Student: I have an antibody Fv and its target, a DUF2635 domain-containing protein from Stenotrophomonas, or possibly one domain of it.

Target: MNTAFLVPRKGLTVLQPRSAKNPTPVPLPAEGATVPLTSYWRRRLAVGDVVHSPPPKAAKTTITDKTGE

Starting design: VH: EVQLVESGGGLVQPGGSLRLSCATSGYTFSTHTLHWMRQAPGKGLEWVAGIIPKDGYISHNQRFMDRFTISVDKSTSTAYMQMNSLRAEDTAVYYCAREPKPGRSPGGDNNGVWGQGTLVTVSS VL: DIQMTQSPSSLSASVGDRVTITCRASQDISQQLNWYQQKPGKAPKLLIYYADSLQSGVPSRFSGSGSGTDYTLTISSLQPEDFATYYCQQDYDDVLTFGQGTKVEIK

A model of the two together, with the target as the first chain:
């Protein structure tokens, strides 16, 4: 799964997907994070709730032993 | 008040065509994904297709993608579904629905909203 | 496609009962799970989105829970107006799928 570094559009709280390991809702940080480009994130991106941004520092993709969720 | 209103349903013979409309109001059309759903009499809900109005991305239920085409007109805040080669099994109430959004501010425009539906009857 | 299996298919209950409906997904759907209520002759109404977020205007006796593959809708004290069919639906994937529905009847 491809990844992207996304930030929330200013003034929005955009929750990250939750799972059995991470059941507590955690917002996407205002400074952004690298996320897998799942259907969830593509829909958030397509409606403009998140946007692409250069990371504040380089974020490693999950290519070595991980592909998105 | 957010509203979605379907129209264009009716009686059609097998092999015929219909175009359904979903007029939206009360929100900015491009901010939410729209879906078409259907429900045959006495049956459960079935997803037909979805469209993201902002960029025109479409997802389809493979069962329908060769006969049903969806689109939007952003200038009129309206979604459409063109249904071709209709069969008796396509008899259903067809709904349009706005997808809910998680994580927006409390009291924000997060709600999923459905129209009241339009009946399509395919009968000889 | 992600299969959604609801349980039970139907139930009968009395006013005031606690009612629990379950929904199992064929894979982890990261709590991208919606619950709908549908009364005869009416459009479905969204109750719960994102597994446990209550849509505004929905009575607080409705609640959602779960994670991973297993999700639950609870009605803490069934009221006469809660006679309906309830559906779960995932929006984790581009291809949306519904459970088969659970019909709730009052005795």
């Amino acid at each position: 799964m491809n990844t992207a570094f996304l930030v929330p559009r200013k003034g929005l709280t955009v929750l990250q997907p939750r799972s059995a390991k991470n059941p507590t809702p955690v917002p996407l940080p205002a400074e952004g994070a690298t996320v897998p480009l799942t259907s969830y994130w593509r829909r958030r991106l397509a409606v403009g709730d998140v946007v692409h941004s250069p990371p504040p520092k380089a974020a490693k993709t999950t290519i070595t032993d991980k592909t998105g969720e | 008040e957010v509203q979605l209103v379907e129209s264009g349903g009716g009686l059609v013979q097998p092999g015929g065509s219909l175009r359904l409309s979903c007029a939206t109001s009360g929100y900015t059309f491009s901010t939410h994904t729209l879906h078409w759903m259907r429900q045959a009499p006495g049956k459960g809900l079935e997803w037909v297709a979805g469209i993201i109005p902002k960029d025109g991305y479409i997802s389809h239920n493979q069962r329908f993608m060769d006969r049903f085409t969806i689109s939007v007109d952003k200038s009129t805040s309206t979604a459409y579904m063109q249904m071709n080669s209709l069969r008796a099994e396509d008899t259903a109430v067809y709904y349009c629905a706005r997808e809910p959004k998680p994580g927006r501010s409390p009291g924000g425009d997060n709600n999923g909203v459905w129209g009241q539906g339009t009946l399509v009857t395919v009968s000889s | 496609d992600i299969q959604m299996t609801q349980s039970p298919s139907s139930l009968s209950a009395s006013v005031g009962d606690r009612v629990t409906i379950t929904c199992r997904a064929s894979q982890d759907i990261s709590q991208q799970l919606n619950w709908y209520q549908q009364k005869p002759g009416k459009a479905p109404k969204l109750l719960i989105y994102y597994a446990d977020s209550l849509q505004s205007g929905v009575p607080s006796r409705f609640s959602g829970s779960g994670s991973g593959t297993d999700y639950t809708l609870t009605i803490s004290s069934l009221q006469p107006e809660d006679f309906a069919t309830y559906y779960c639906q995932q929006d984790y994937d581009d291809v949306l799928t519904f459970g088969q529905g659970t019909k709730v009847e009052i005795k």

How does the antibody sit?

Tutor: The model finds no convincing placement for it. All structures and binding outcomes here are computed, not measured. Numbering runs sequentially along each chain, with no antibody scheme applied.

Student: Is the heavy-chain T33L+K101V variant predicted to be a stronger binder?

Tutor: Yes, much stronger, and it becomes the current lead. A defined pose appears, with Leu33 in CDR-H1 resting against target Arg43 and Val47, and Val101 in CDR-H3 grazing target Arg44, Val47 and Asp49. Leucine offers more nonpolar surface, and losing lysine may ease repulsion from the arginines, but their contributions can't be separated.

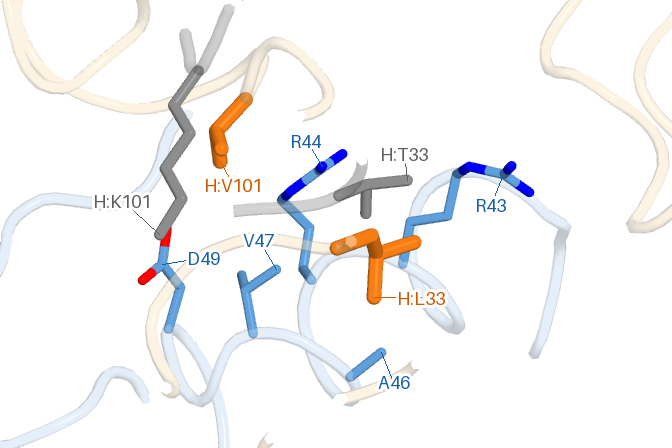
Heavy-chain T33L+K101V, with old side chains gray, new ones orange, and target Arg43, Arg44, Ala46, Val47 and Asp49 blue. These views use one predicted model apiece and draw its polar contacts as dashes; the description keeps to bonds found in a majority of the models.

Student: What's light-chain D52F likely to do to binding?

Tutor: Likely diminish it, so the lead keeps Asp52. This CDR-L2 residue forms a salt bridge with target Arg18, which phenylalanine replaces with packing. Light-chain Tyr50 and Gln32 also lose hydrogen bonds to target Arg18 and Ser39, respectively, suggesting that the rigid ring unsettles its surroundings.

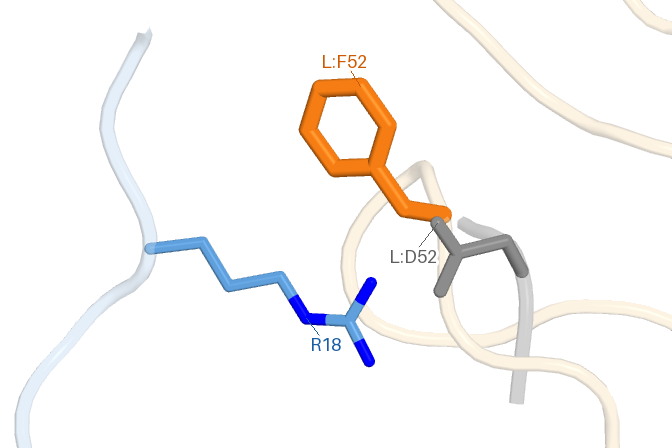
Light-chain D52F beside target Arg18.

Student: Pick the word for the predicted binding of heavy-chain S30T+R104K: stronger or weaker?

Tutor: Weaker, and both are dropped. Position 30 in CDR-H1 only skims target Val47 either way. In CDR-H3, Lys104 keeps arginine's salt bridge to target Asp49 but packs against target Leu12 instead. Heavy-chain Pro102 and Gly103 lose their backbone hydrogen bonds to the target, so preserving charge may not preserve the loop's fit.

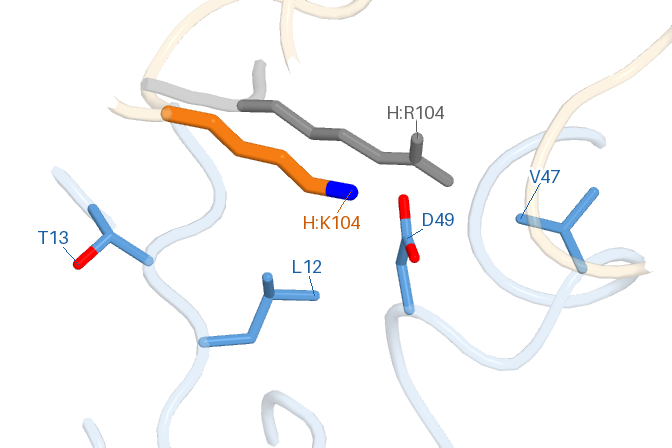
Heavy-chain R104K with target Leu12, Thr13, Val47 and Asp49.

Student: What's the expected binding outcome of heavy-chain L33Q with light-chain D52S?

Tutor: A large reduction, leaving the lead unchanged. Polar Gln33 still meets target Arg43 but gives up leucine's hydrophobic contact with Val47. Ser52 loses the salt bridge to target Arg18 and makes no lasting contact in exchange. Either loss could matter.

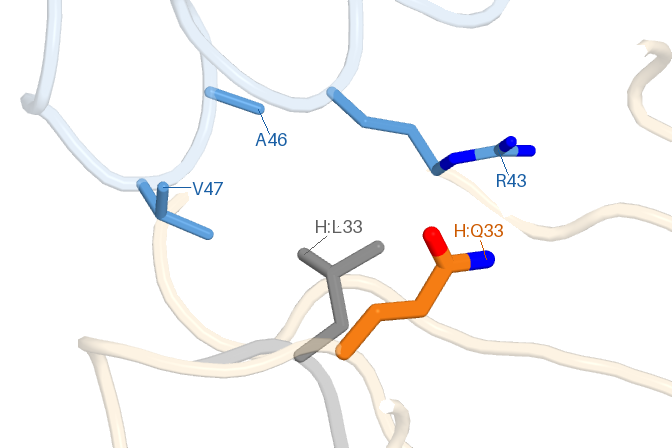
Heavy-chain L33Q near target Arg43, Ala46 and Val47.

Student: Explain what heavy-chain E99D with light-chain S53Q does to predicted binding.

Tutor: It impairs binding, so neither is kept. Asp99 in CDR-H3 retains glutamate's salt bridge to target Arg43, while Gln53 in CDR-L2 loses serine's faint touch on target Arg18. The pose shifts, costing heavy-chain Pro102 and Gly103 their backbone hydrogen bonds. Perhaps the shorter acid pulls the antibody out of position, though it isn't tested alone.

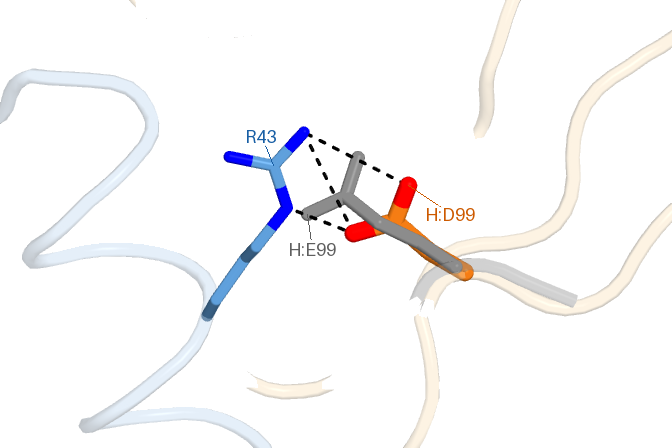
Heavy-chain E99D by target Arg43, with the old binder laid onto the new pose.

Student: Is heavy-chain G103P with light-chain Y92A a predicted improvement over the current lead?

Tutor: No, it's a step backward, and the lead stands. Gly103 bonds backbone to backbone with target Leu15. Proline, which has no amide hydrogen and restricts the loop, packs against target Val47 instead. In CDR-L3, Tyr92 packs against target Ser39 and makes a backbone hydrogen bond to it, whereas alanine only brushes target Pro17 and Tyr40. The pose moves as well.

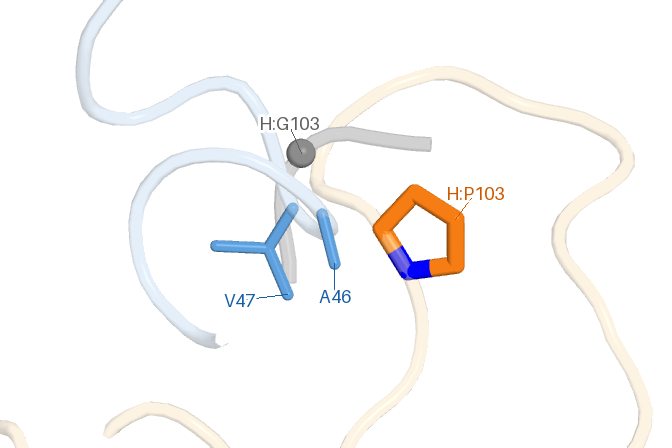
Heavy-chain G103P near target Ala46 and Val47, with the old binder laid onto the new pose.

Student: Is the heavy-chain T31M+G108S variant expected to bind more strongly?

Tutor: Yes, and it takes over as the current lead. Thr31 in CDR-H1 just reaches target Val47, and the longer methionine also skims target Arg9 and Asp49. Position 108 in CDR-H3 has no stable target contact before or after. Heavy-chain Ser105 gains a hydrogen bond to the backbone of target Thr13, although heavy-chain Arg104 loses packing on target Asp49. The loop may settle better, but these contacts don't clearly explain the gain.

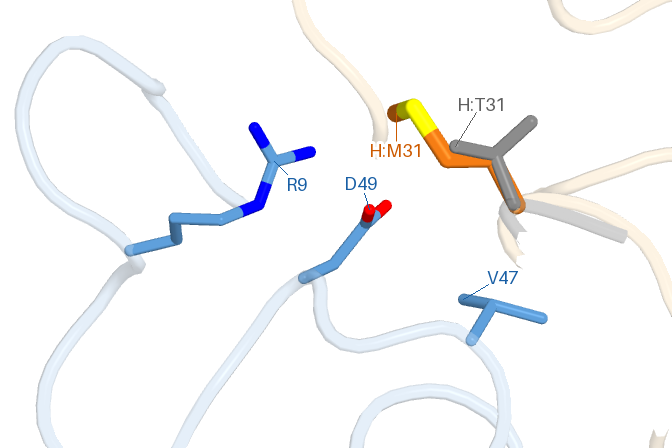
Heavy-chain T31M with target Arg9, Val47 and Asp49.

Student: What's heavy-chain E99F likely to do to binding?

Tutor: Likely diminish it sharply, so Glu99 stays. Phenylalanine gives up the salt bridge to target Arg43 and finds no steady partner. Heavy-chain Leu33 also comes away from target Val47. This single mutation suggests that the acid helps anchor the interface.

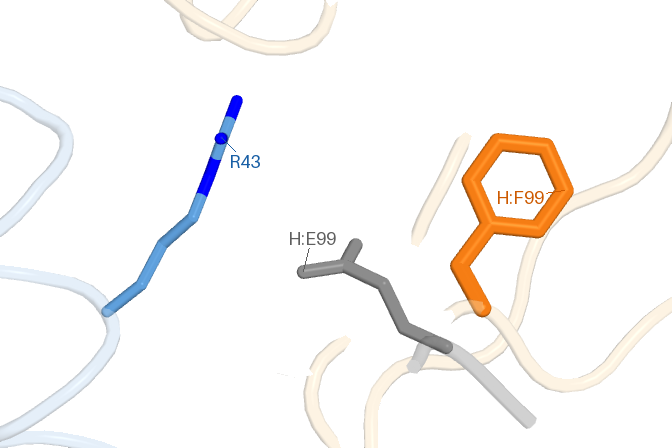
Heavy-chain E99F and target Arg43.

Student: Stronger or weaker, in the predictions, for light-chain D52L?

Tutor: Stronger, making this variant the current lead. Leucine trades the salt bridge for packing against target Arg18, and light-chain Gln31, Tyr50 and Ser53 each gain a hydrogen bond to that arginine, Tyr50 through the arginine's backbone. Phenylalanine packs there too but fares worse on an earlier lead, so I infer that leucine's smaller, more flexible side chain lets its neighbors close in.

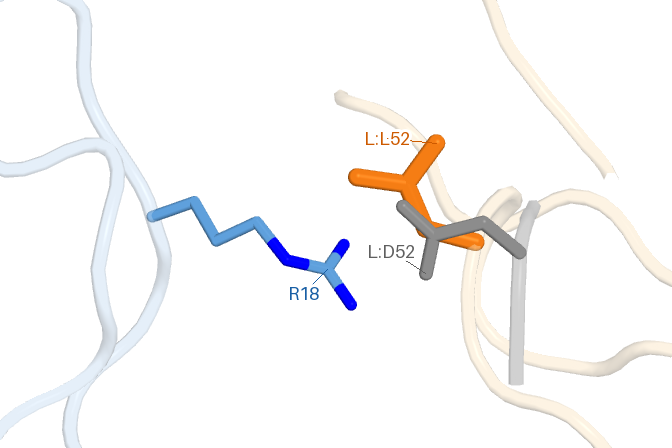
Light-chain D52L beside target Arg18.

Student: What's the modelled binding outcome of heavy-chain P102R?

Tutor: A steep reduction, so Pro102 remains. Arginine keeps the backbone hydrogen bond to target Arg44, but packs against target Tyr40 instead of Arg44 and brings positive charge close to target Arg43. Light-chain Gln32 loses its hold on target Ser39 and Tyr40. Repulsion is a plausible cause, as is losing proline's stiffness in CDR-H3.

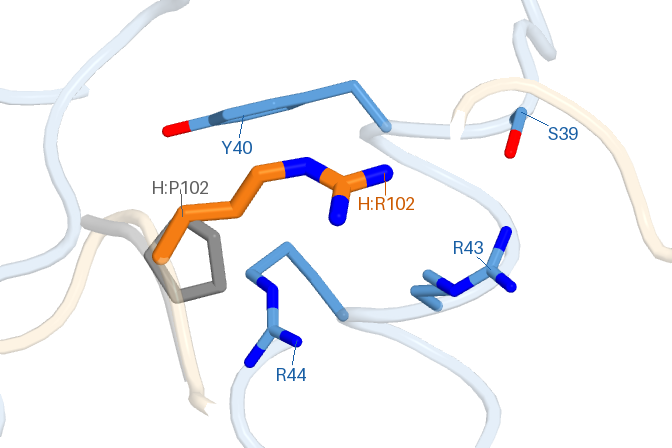
Heavy-chain P102R among target Ser39, Tyr40, Arg43 and Arg44.

Student: Explain what heavy-chain E99W with light-chain Q31W is expected to do to binding.

Tutor: It impairs binding badly, and both are discarded. Trp99 loses the salt bridge to target Arg43 without a steady replacement, echoing E99F. In CDR-L1, Trp31 exchanges glutamine's hydrogen bond to target Arg18 for packing on Arg18 and Ser19. Heavy-chain Pro102 and Gly103 lose backbone bonds too. Added bulk seems a poor substitute for these polar pairings.

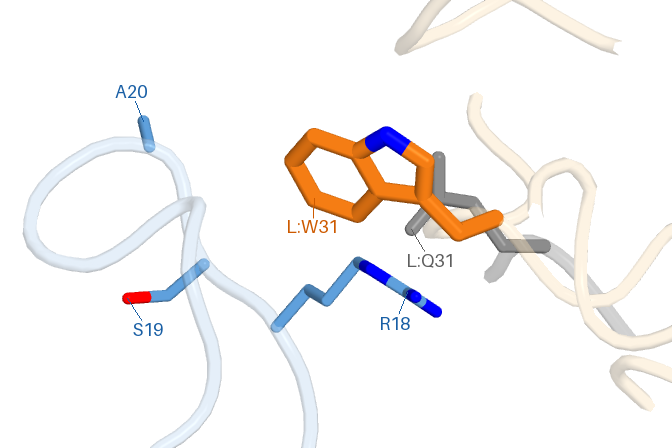
Light-chain Q31W near target Arg18, Ser19 and Ala20.

Student: Is light-chain S53H predicted to improve on the current lead?

Tutor: No, it's a step backward, so Ser53 is retained. Serine and histidine both hydrogen-bond to target Arg18, so the contacts don't account for the difference.

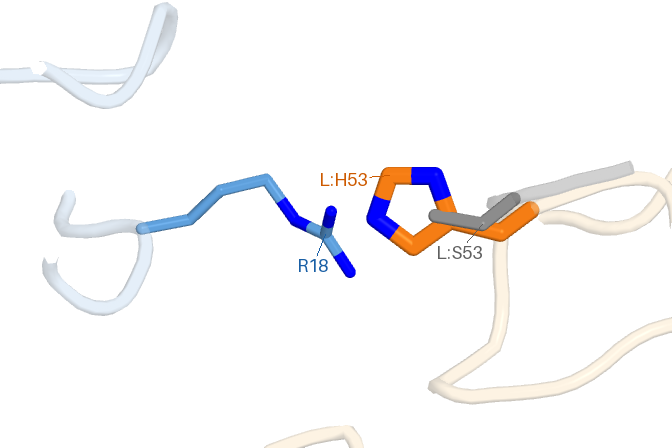
Light-chain S53H beside target Arg18.

Student: Is the variant with heavy-chain G103Y and light-chain D93K a stronger binder in the model?

Tutor: No, it's far weaker, and the lead holds. Tyr103 loses glycine's backbone bond to target Leu15 and merely grazes target Thr13. As with proline, a side chain here may prevent the backbone from fitting. In CDR-L3, Asp93 lightly touches target Arg43, and lysine brushes both it and Ser39, putting positive charge by an arginine. Either mutation could be responsible.

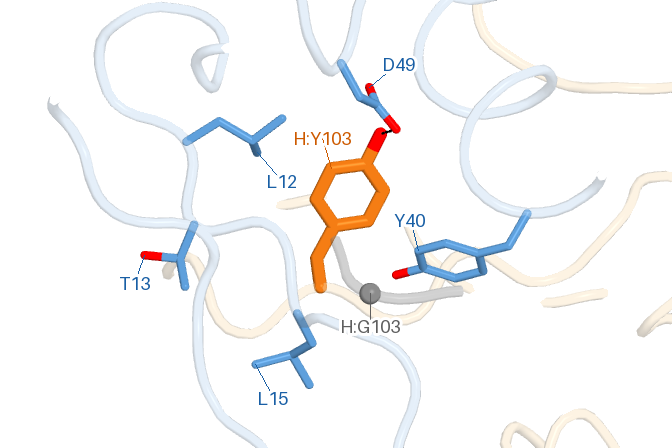
Heavy-chain G103Y with target Leu12, Thr13, Leu15, Tyr40 and Asp49.

Student: What's heavy-chain L33P+S105T likely to do to binding?

Tutor: Likely diminish it greatly, so neither carries forward. Pro33 still packs against target Val47, though proline may distort CDR-H1. In CDR-H3, Ser105 hydrogen-bonds to target Thr13's backbone through both its own backbone and its side chain, whereas branched threonine only packs there. Light-chain Gln32 and Ser53 lose hydrogen bonds too, so the disturbance reaches both chains.

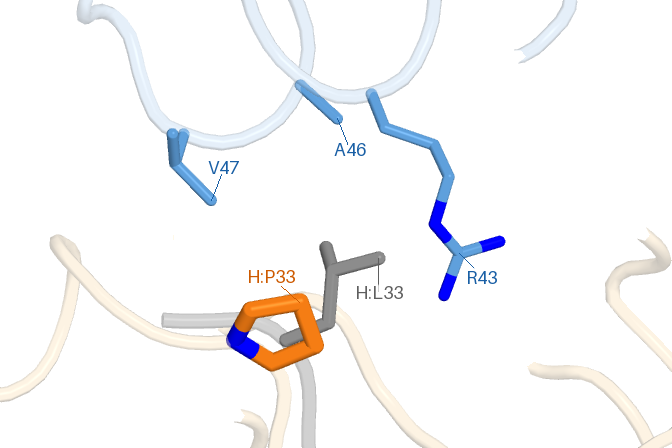
Heavy-chain L33P near target Arg43, Ala46 and Val47.

Student: Stronger or weaker, as predicted, for heavy-chain R104Y with light-chain L52F?

Tutor: Much weaker, and neither is adopted. In the lead, Arg104 forms a salt bridge with target Asp49, and Leu52 packs against target Arg18. The variant has no reliable pose, so its contacts can't be described. Tyrosine can't supply the positive charge, and phenylalanine at 52 has already fared poorly alone, so both may contribute.

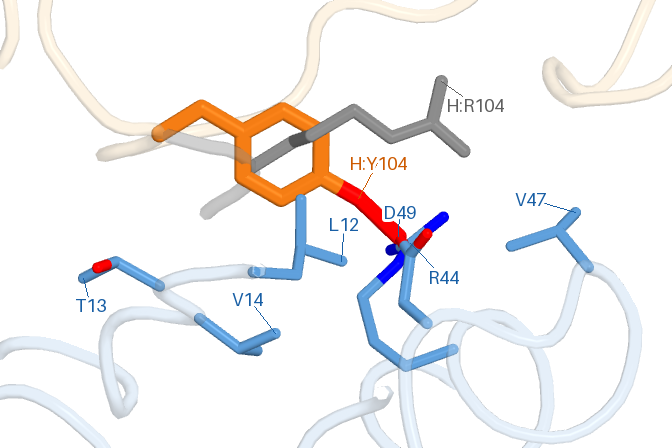
Heavy-chain R104Y with target Leu12, Thr13, Val14, Arg44, Val47 and Asp49.

Student: Which design comes out best overall?

Tutor: The one carrying heavy-chain T31M+T33L+K101V+G108S and light-chain D52L. It is predicted to bind far better than the start, with a confidently modelled interface.

Final design: VH: EVQLVESGGGLVQPGGSLRLSCATSGYTFSMHLLHWMRQAPGKGLEWVAGIIPKDGYISHNQRFMDRFTISVDKSTSTAYMQMNSLRAEDTAVYYCAREPVPGRSPGSDNNGVWGQGTLVTVSS VL: DIQMTQSPSSLSASVGDRVTITCRASQDISQQLNWYQQKPGKAPKLLIYYALSLQSGVPSRFSGSGSGTDYTLTISSLQPEDFATYYCQQDYDDVLTFGQGTKVEIK

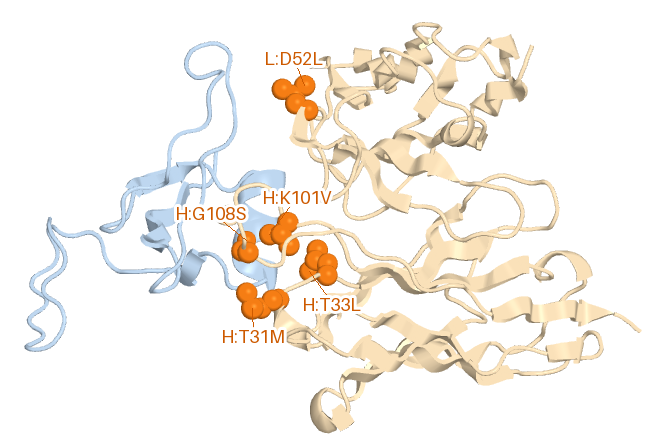
The final complex, with the target pale blue, the binder pale orange, and side chains that differ from the start as orange spheres.

Student: So what does this target want from a binder?

Tutor: Along the target's helical stretch, the predictions favor heavy-chain glutamate at 99 opposite Arg43, leucine at 33 against Val47, and proline at 102 against Arg44. Heavy-chain Ile52 and Lys54 add packing on target Ala46 and neighboring Gly48. Light-chain Gln32, Asp91 and Tyr92 supply hydrogen bonds around target Ser39, Tyr40 and Arg43.

Against the target's loops, they favor heavy-chain glycine at 103 and serine at 105, both small and bonded to the backbone of Leu15 and Thr13, respectively, with arginine at 104 paired to Asp49. Target Arg18 is best served by light-chain leucine at 52, surrounded by hydrogen bonds from Gln31, Tyr50 and Ser53.

They disfavor aromatic rings at heavy-chain 99 or light-chain 52 and 53, and positive charge near target Arg43. Even conservative swaps in CDR-H3 appear risky, though those come only in pairs with other mutations.